The target is dTDP-4-dehydrorhamnose 3,5-epimerase.

Target sequence: MTEEITRTKFLQPEKKPIDGVIIHPLRVIPDERGRLMEIMRRDDPFFNGFGQVYMTTVYPGVVKAWHYHAVQVDRFTCIKGMIKAVLYDDRENSPTRGALNEIFMGEHNPCLVVIPAGVYHGWKCVGESEAYVVNVPSEPYNRTDPDEYRLDPHVGGIPYDWSRVDG

Starting nanobody, numbered sequentially along the chain: QVQLVESGGGLVQAGGSLRLSCAASGYTFPIHLMGWFRQAPGKEREGVAAMYIKIGKTLYADSVKGRFTISRDKGKNTVYLQMDSLKPEDTATYYCAADAGVGPDYPDYHWGQGTQVTVSS

This is the structural model for those sequences.
Amino acid sequence: MTEEITRTKFLQPEKKPIDGVIIHPLRVIPDERGRLMEIMRRDDPFFNGFGQVYMTTVYPGVVKAWHYHAVQVDRFTCIKGMIKAVLYDDRENSPTRGALNEIFMGEHNPCLVVIPAGVYHGWKCVGESEAYVVNVPSEPYNRTDPDEYRLDPHVGGIPYDWSRVDG
Amino acid sequence: QVQLVESGGGLVQAGGSLRLSCAASGYTFPIHLMGWFRQAPGKEREGVAAMYIKIGKTLYADSVKGRFTISRDKGKNTVYLQMDSLKPEDTATYYCAADAGVGPDYPDYHWGQGTQVTVSS
Repeated sequence: MTEEITRTKFLQPEKKPIDGVIIHPLRVIPDERGRLMEIMRRDDPFFNGFGQVYMTTVYPGVVKAWHYHAVQVDRFTCIKGMIKAVLYDDRENSPTRGALNEIFMGEHNPCLVVIPAGVYHGWKCVGESEAYVVNVPSEPYNRTDPDEYRLDPHVGGIPYDWSRVDG
Repeated sequence: QVQLVESGGGLVQAGGSLRLSCAASGYTFPIHLMGWFRQAPGKEREGVAAMYIKIGKTLYADSVKGRFTISRDKGKNTVYLQMDSLKPEDTATYYCAADAGVGPDYPDYHWGQGTQVTVSS
């Protein structure tokens, strides 16, 4: 009993790269008026259709997790502030099942993350200001039959502690 | 307004069984996830079991796998938790919970009032 509890609390997911996840660096082009950053193009090699574009924000220290989709592919970036994006692979037939990836992204590491269907994901604002996330999913949200499966970030059973990490 | 009504708690000896039920009403859009959480005195609330209603996929905490089973009535918005081989450690208030949120990344959690389960040794 005690060893089972201890083992459960200290189980760590694998840190190897999750199969099918793409971390695509985004170029920021500044000039005297401001900056340009293209987010996604139809001729990108990972493009797989357009469903919608939406923006969501997250206040400092707030977690928005966990989500996965059965069909939808997410392509998201943080355009202002900084987030820690966390991906967890629980796909039954995945060669990387059990893997967990952390991606620190936003103004200081601009990238577009492509998340295949079936992979749990979420993010936490790790900067001192509100973070702005733009998502360009491959499918539109269907209110009466949604392709979104949510799980509580803290008590839902994914072995990840969102608590602040000091060093 | 979504309302969740739990029933089925009580006192039982270790090794015994209980079946909890939770009926949902007042929702406008389909409920995505229904499940059970529990909280023992002095401890944090923890997830026990859940079901994605659309596809029937079930999720269990490691501590209850093989002993607890979540199920539902087809055509009704009622979920059940069959609790077998109960241990004193399962003593807690059990809460039904539902995510009735609509929109991407837009949860809307609802909770029942809770039902007490006490397992005597």

Every structure and effect described here is a computed prediction, not a measurement.

The first candidate changes CDR3 with Asp105Ser, and its predicted hold on the target is neither firmer nor looser than the starting design's. Aspartate hydrogen bonds to target His67 and, through its backbone, Glu148, whereas serine only grazes target Arg150. Binder CDR1 also loses packing, but binder Lys57 gains contacts with target Tyr68 and Asp90, which may compensate. The starting design remains the current lead.

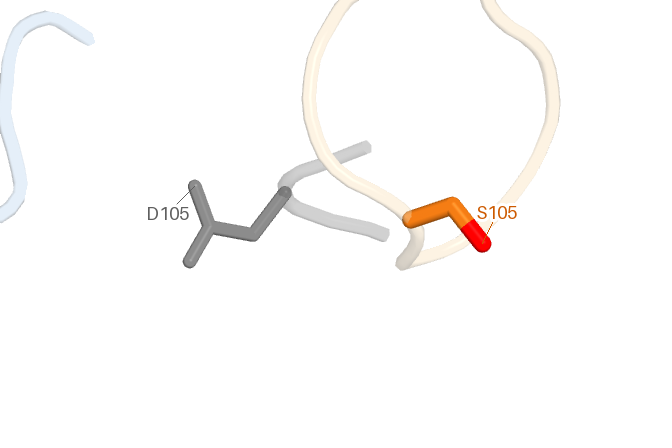
Asp105Ser is overlaid on the new pose, old side chain gray and new orange, with no target residue (blue in other close-ups) near enough to draw. In every panel, a dashed line is a polar contact in that particular model; a bond that most other predictions lack is treated as absent in the text.

When Lys54His in CDR2 and Pro104Arg in CDR3 are introduced, the modelled complex is weaker, and both are dropped. In the current lead, Lys54 forms a salt bridge with target Asp145, and Pro104 rests against target Tyr54 and Tyr141. The candidate cannot be placed reliably, and disruption at either site could be responsible.

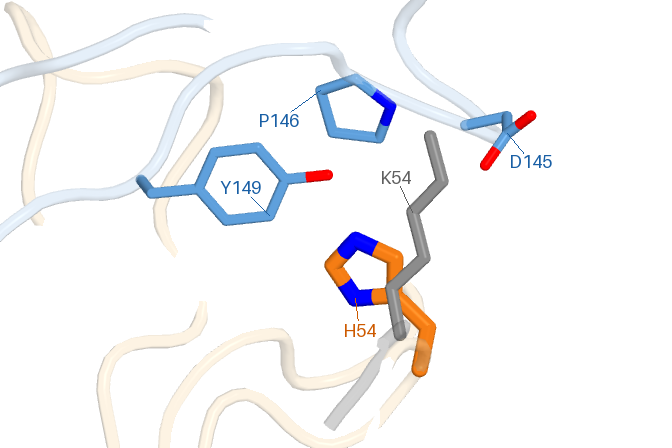
Lys54His is laid onto the earlier pose beside target Asp145, Pro146 and Tyr149.

With Asp99Tyr and Pro104Leu in CDR3, the current lead is expected to remain the better binder. Tyrosine removes the charge that pairs with target Arg150, and leucine replaces a rigid ring against target Tyr54 and Tyr141. Either could matter, but no dependable binding geometry emerges.

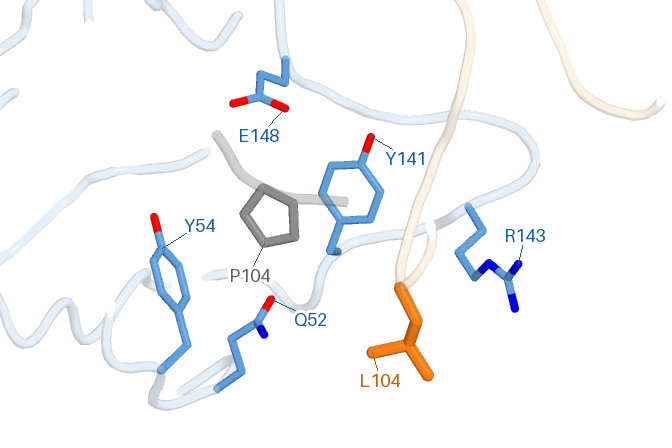
Pro104Leu is laid onto the earlier pose near target Tyr54, Tyr141 and Arg143.

Computed for Val102Arg in CDR3: weaker binding, so valine stays. It packs against target Arg143, where a second arginine would bring like charges together. Repulsion is plausible, though the candidate's placement is uncertain.

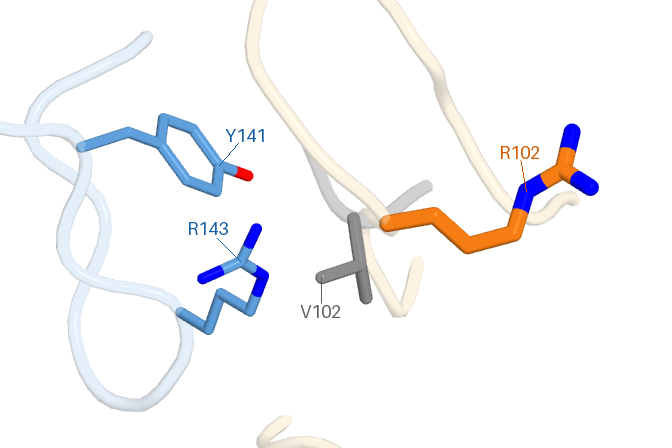
Val102Arg is shown with target Tyr141 and Arg143.

The candidate carrying Tyr52Phe in CDR2 and Tyr109Ile in CDR3 is predicted to perform worse than the current lead and is set aside. Binder Tyr52 hydrogen bonds to target Tyr120 and the Arg150 backbone, while binder Tyr109 only brushes target Asp152. The changes are not separated and the new contacts are unresolved, leaving the cause open.

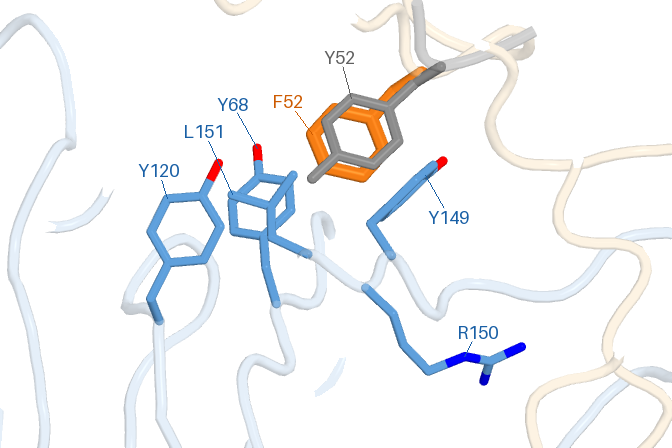
Tyr52Phe is shown among target Tyr68, Tyr120, Tyr149 and Arg150.

There is reason to expect that Asp105Thr and Pro107Ile, both in CDR3, make binding weaker, and neither is kept. The aspartate hydrogen bonds to target His67, and the proline lies against target Arg150. Two side chains that branch close to the backbone might reshape the loop, but there is no trustworthy pose to confirm this.

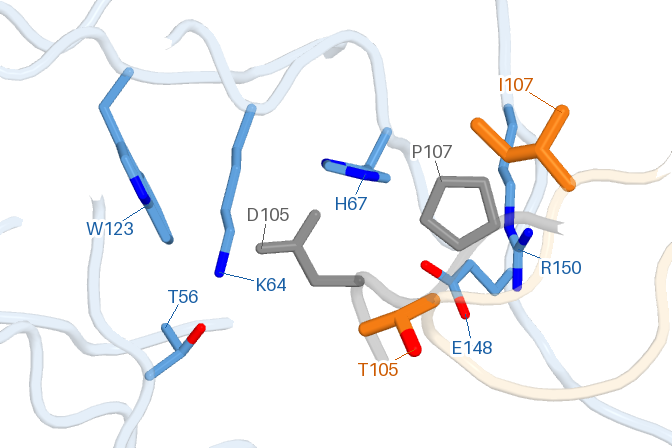
Asp105Thr and Pro107Ile are shown near target His67, Glu148 and Arg150.

With Tyr52Met in CDR2 and Asp108Glu in CDR3, the predicted hold on the target is firmer. Methionine gives up tyrosine's hydrogen bonds but packs against target Tyr120 and Leu151 as well as Tyr68 and Tyr149, suggesting that a flexible nonpolar chain suits this aromatic patch. Binder Lys57 now hydrogen bonds to target Tyr120. Binder position 108 has no steady contact either way, though an indirect contribution is possible. Both changes enter the current lead.

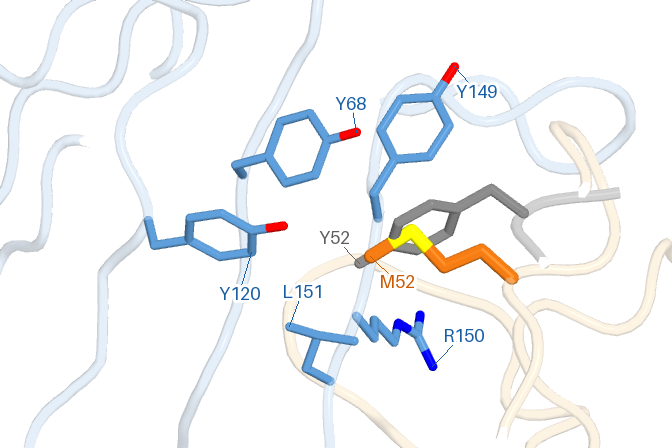
Tyr52Met is shown among target Tyr68, Tyr120, Tyr149 and Leu151.

When Phe29Trp in CDR1 and Asp105Glu in CDR3 are introduced, the modelled complex is about as tight as before. Tryptophan covers target Arg143 and Thr144 as phenylalanine does. The longer glutamate trades a hydrogen bond with target His67 for bonds to Tyr54, His69 and His121, but approaches target Asp74, whose like charge may cancel the benefit. Neither change is adopted.

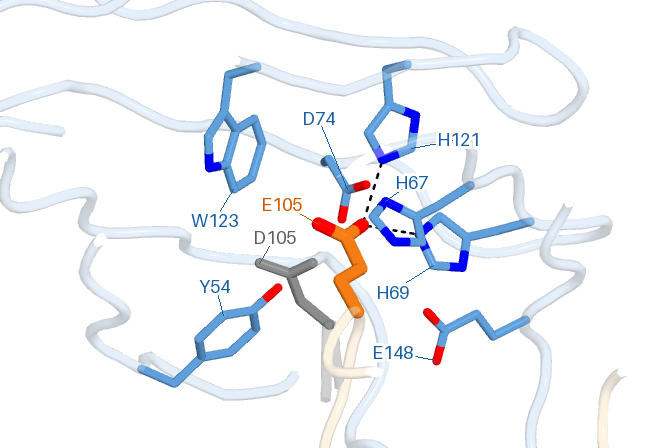
Asp105Glu is shown with target Tyr54, His67, His69, Asp74 and His121.

If Pro107Ser goes ahead in CDR3, the current lead is expected to be outperformed, so serine is carried forward. Both residues merely skim target Arg150. Elsewhere, binder Asp105 exchanges its backbone bond to target Glu148 for packing against Thr56 and a salt bridge with Lys64, and binder Leu33 meets target Asp152. Removing proline's backbone constraint may let the loop settle more favorably.

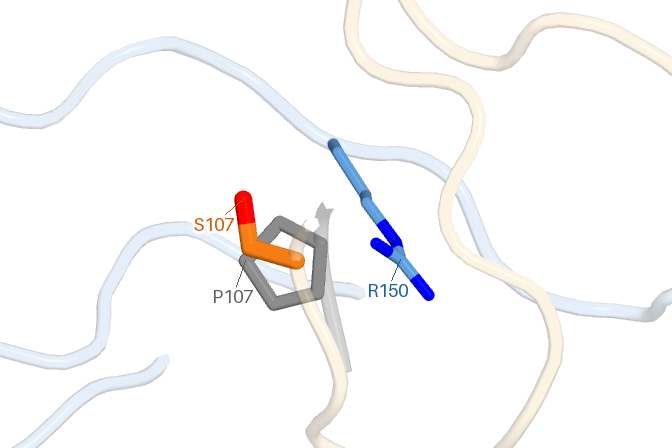
Pro107Ser is shown beside target Arg150.

Computed for Tyr106Leu in CDR3: weaker binding, and tyrosine is retained. Its backbone hydrogen bonds to target Arg150, which leucine hardly reaches, and binder Phe29 also loses contact with target Thr144. Since the lost bond comes from the backbone, the aromatic ring probably helps indirectly, by positioning the loop.

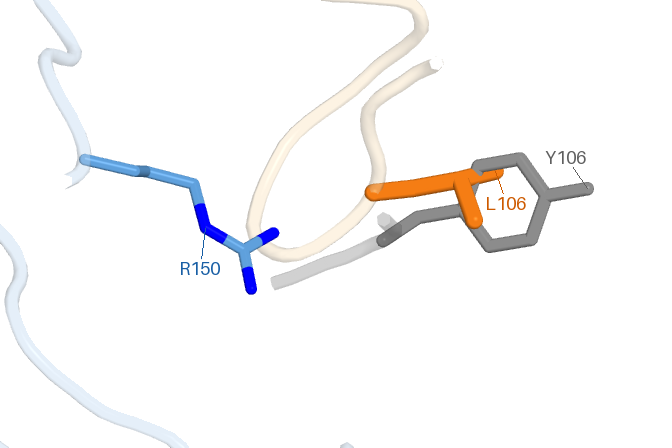
Tyr106Leu is shown next to target Arg150.

The candidate with Met52Gln in CDR2 and Tyr109Arg in CDR3 is predicted to perform far worse than the current lead and is discarded. Methionine contacts target Tyr68, Tyr120, Tyr149, Arg150 and Leu151, while glutamine, similar in length but polar, keeps only Leu151. Arginine loses tyrosine's hydrogen bond to target Asp152 and finds no lasting partner. Both losses may contribute.

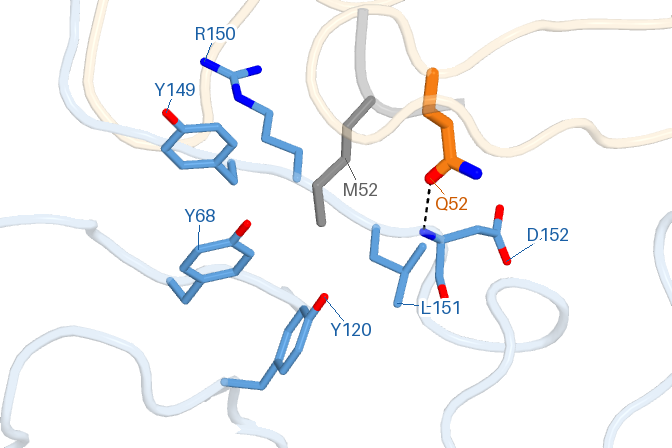
Met52Gln is shown among target Tyr68, Tyr120, Tyr149 and Leu151.

There is reason to expect that Pro30His in CDR1 makes binding much weaker, so proline stays. It rests against target Thr144. Histidine may be too large there or may alter the loop's shape, although the candidate has no reliable placement to inspect.

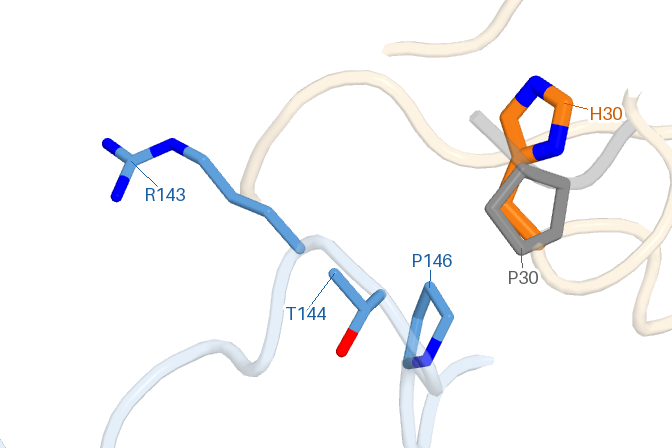
Pro30His is shown near target Arg143, Thr144 and Pro146.

With Ile55Leu in CDR2 and Asp105Asn in CDR3, the predicted hold is far looser, and both are rejected. Isoleucine packs against target Tyr149, while aspartate hydrogen bonds to target Thr56 and pairs with Lys64. Neutral asparagine cannot keep that salt bridge, and leucine's different branching could disturb the packing. The pose is too uncertain to distinguish these explanations.

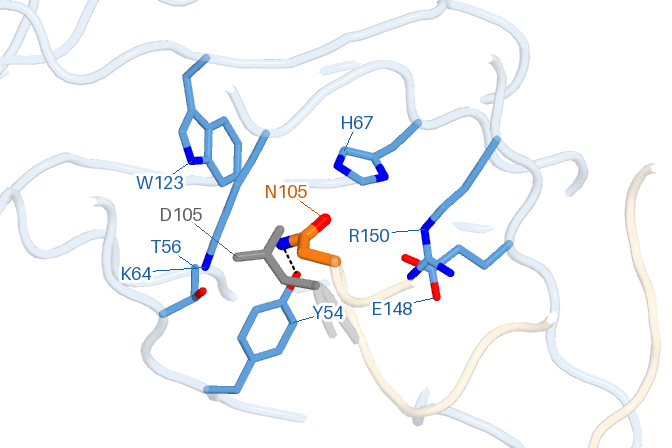
Asp105Asn is shown with target Thr56, Lys64, His67 and Arg150.

When His32Gly in CDR1 and Asp99Asn in CDR3 are introduced, the modelled complex is tighter, and both join the current lead. Glycine gives up histidine's packing against target Pro146 and Arg150, and asparagine still touches Arg150 but without the salt bridge. These local losses do not explain the gain. The loops may reseat: binder Pro30, Lys54 and Lys57 gain packing against target Pro146, Asp145 and Tyr68 respectively, while binder Phe29 and Leu33 lose contacts.

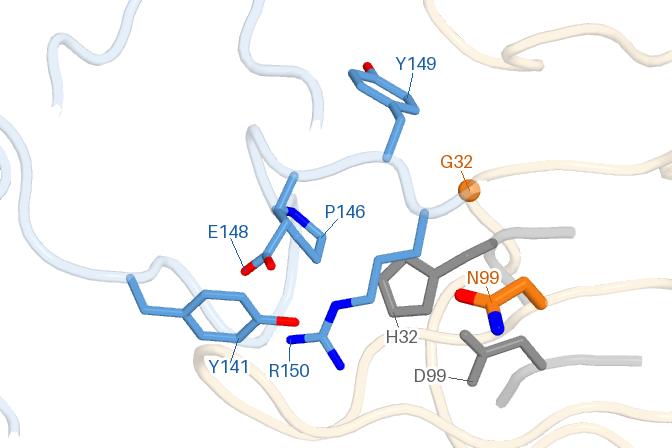
His32Gly and Asp99Asn are shown with target Pro146, Tyr149 and Arg150.

If Asn99Lys goes ahead in CDR3, the current lead is expected to be by far the better binder, so asparagine remains. It lies against target Arg150, where lysine would add length and a like charge. Crowding or repulsion is a reasonable inference, though the new geometry is unresolved.

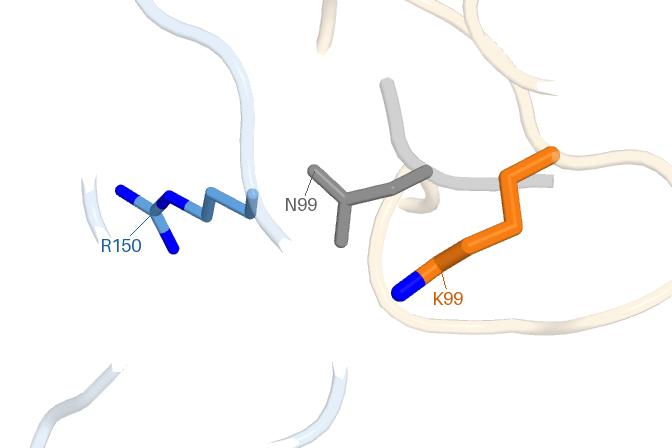
Asn99Lys is shown beside target Arg150.

Computed for Pro30Ser in CDR1 with Tyr106Gly in CDR3: much weaker binding, and neither is kept. Proline's packing against target Thr144 and Pro146 dwindles to glancing contact with serine. Binder position 106 only grazes target Arg150 either way, but neighboring Asp105 loses packing against target Lys64. Both changes add backbone freedom, which may leave the loops less ready to bind.

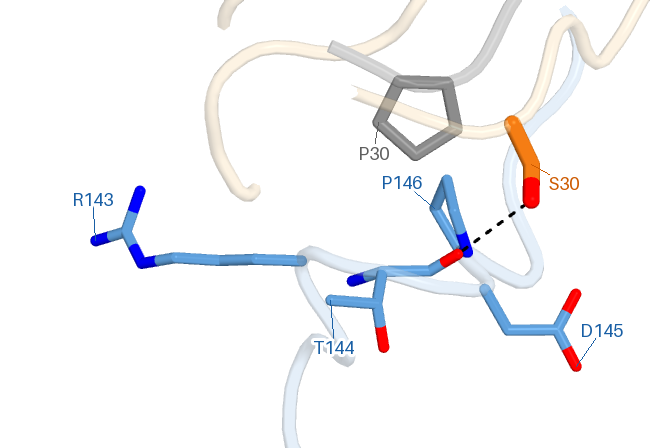
Pro30Ser is shown near target Thr144, Asp145 and Pro146.

The candidate with Leu33Val in CDR1 is predicted to perform better than the current lead and replaces it. Leucine packs against target Leu151, while the shorter valine meets both Leu151 and Tyr149, suggesting a closer fit. Binder Asp105 also gains a salt bridge with target Arg150. These gains apparently outweigh the lost contacts of binder Leu59 with target Leu151 and of binder Ser107 with target Arg150.

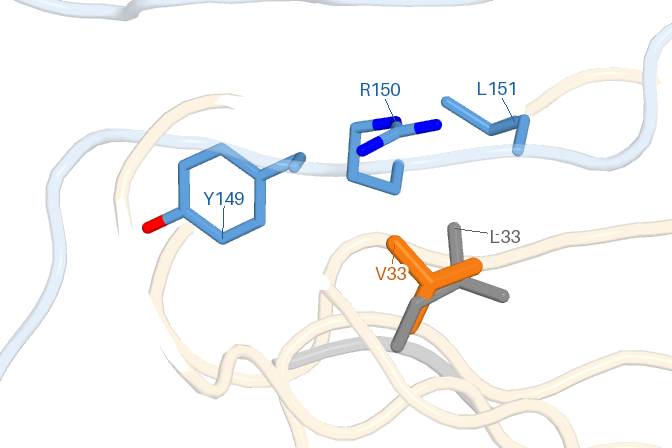
Leu33Val is shown with target Tyr149, Arg150 and Leu151.

There is reason to expect that Asp105Phe in CDR3 makes binding weaker, so aspartate is retained. It forms salt bridges with target Lys64 and Arg150 and hydrogen bonds to Thr56 and His67, whereas phenylalanine makes only a backbone bond to Arg150. Binder Pro30 and Pro104 also lose packing. A bulky nonpolar ring seems poorly matched to this polar, positively charged site.

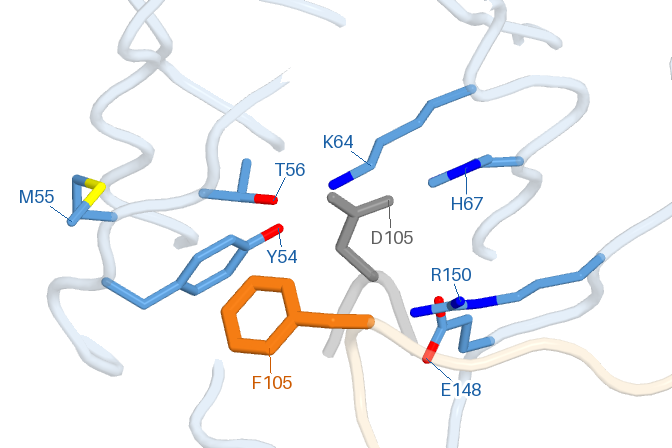
Asp105Phe is shown among target Thr56, Lys64, His67 and Arg150.

The best design overall carries His32Gly, Leu33Val, Tyr52Met, Asp99Asn, Pro107Ser and Asp108Glu. It is predicted to bind far better than the starting nanobody, with a confidently modelled interface.

Final sequence: QVQLVESGGGLVQAGGSLRLSCAASGYTFPIGVMGWFRQAPGKEREGVAAMMIKIGKTLYADSVKGRFTISRDKGKNTVYLQMDSLKPEDTATYYCAANAGVGPDYSEYHWGQGTQVTVSS

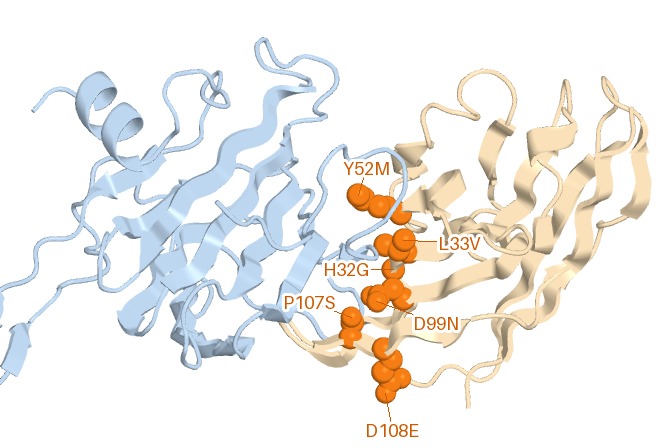
The whole final complex is shown with the target pale blue, the binder pale orange and the side chains that differ from the start as orange spheres.

The predictions favor nonpolar packing against target Tyr68, Tyr120, Tyr149 and Leu151, supplied by a flexible methionine at binder position 52 and a compact valine at 33, alongside Ile55 and Leu59. Nearby, binder Lys54 and Lys57 pair with target Asp145 and Asp90. In CDR3, they favor a short acid at 105, facing target Thr56, Lys64, His67 and Arg150, although candidates with serine or glutamate there hold level in earlier backgrounds. Binder Pro30 suits target Thr144 and Pro146, and binder Pro104 sits against target Tyr54 and Tyr141, yet serine is preferred to proline at binder position 107. Binder Gly32 and Asn99 are favored as a pair, and Glu108 has no demonstrated role of its own.

The predictions disfavor positive charge at binder positions 99 and 102, next to target arginines, as well as histidine at 30, phenylalanine at 105 and leucine at 106. Glutamine at 52 and replacements of binder Pro104 or Tyr109 also look risky, though that evidence comes only from paired changes.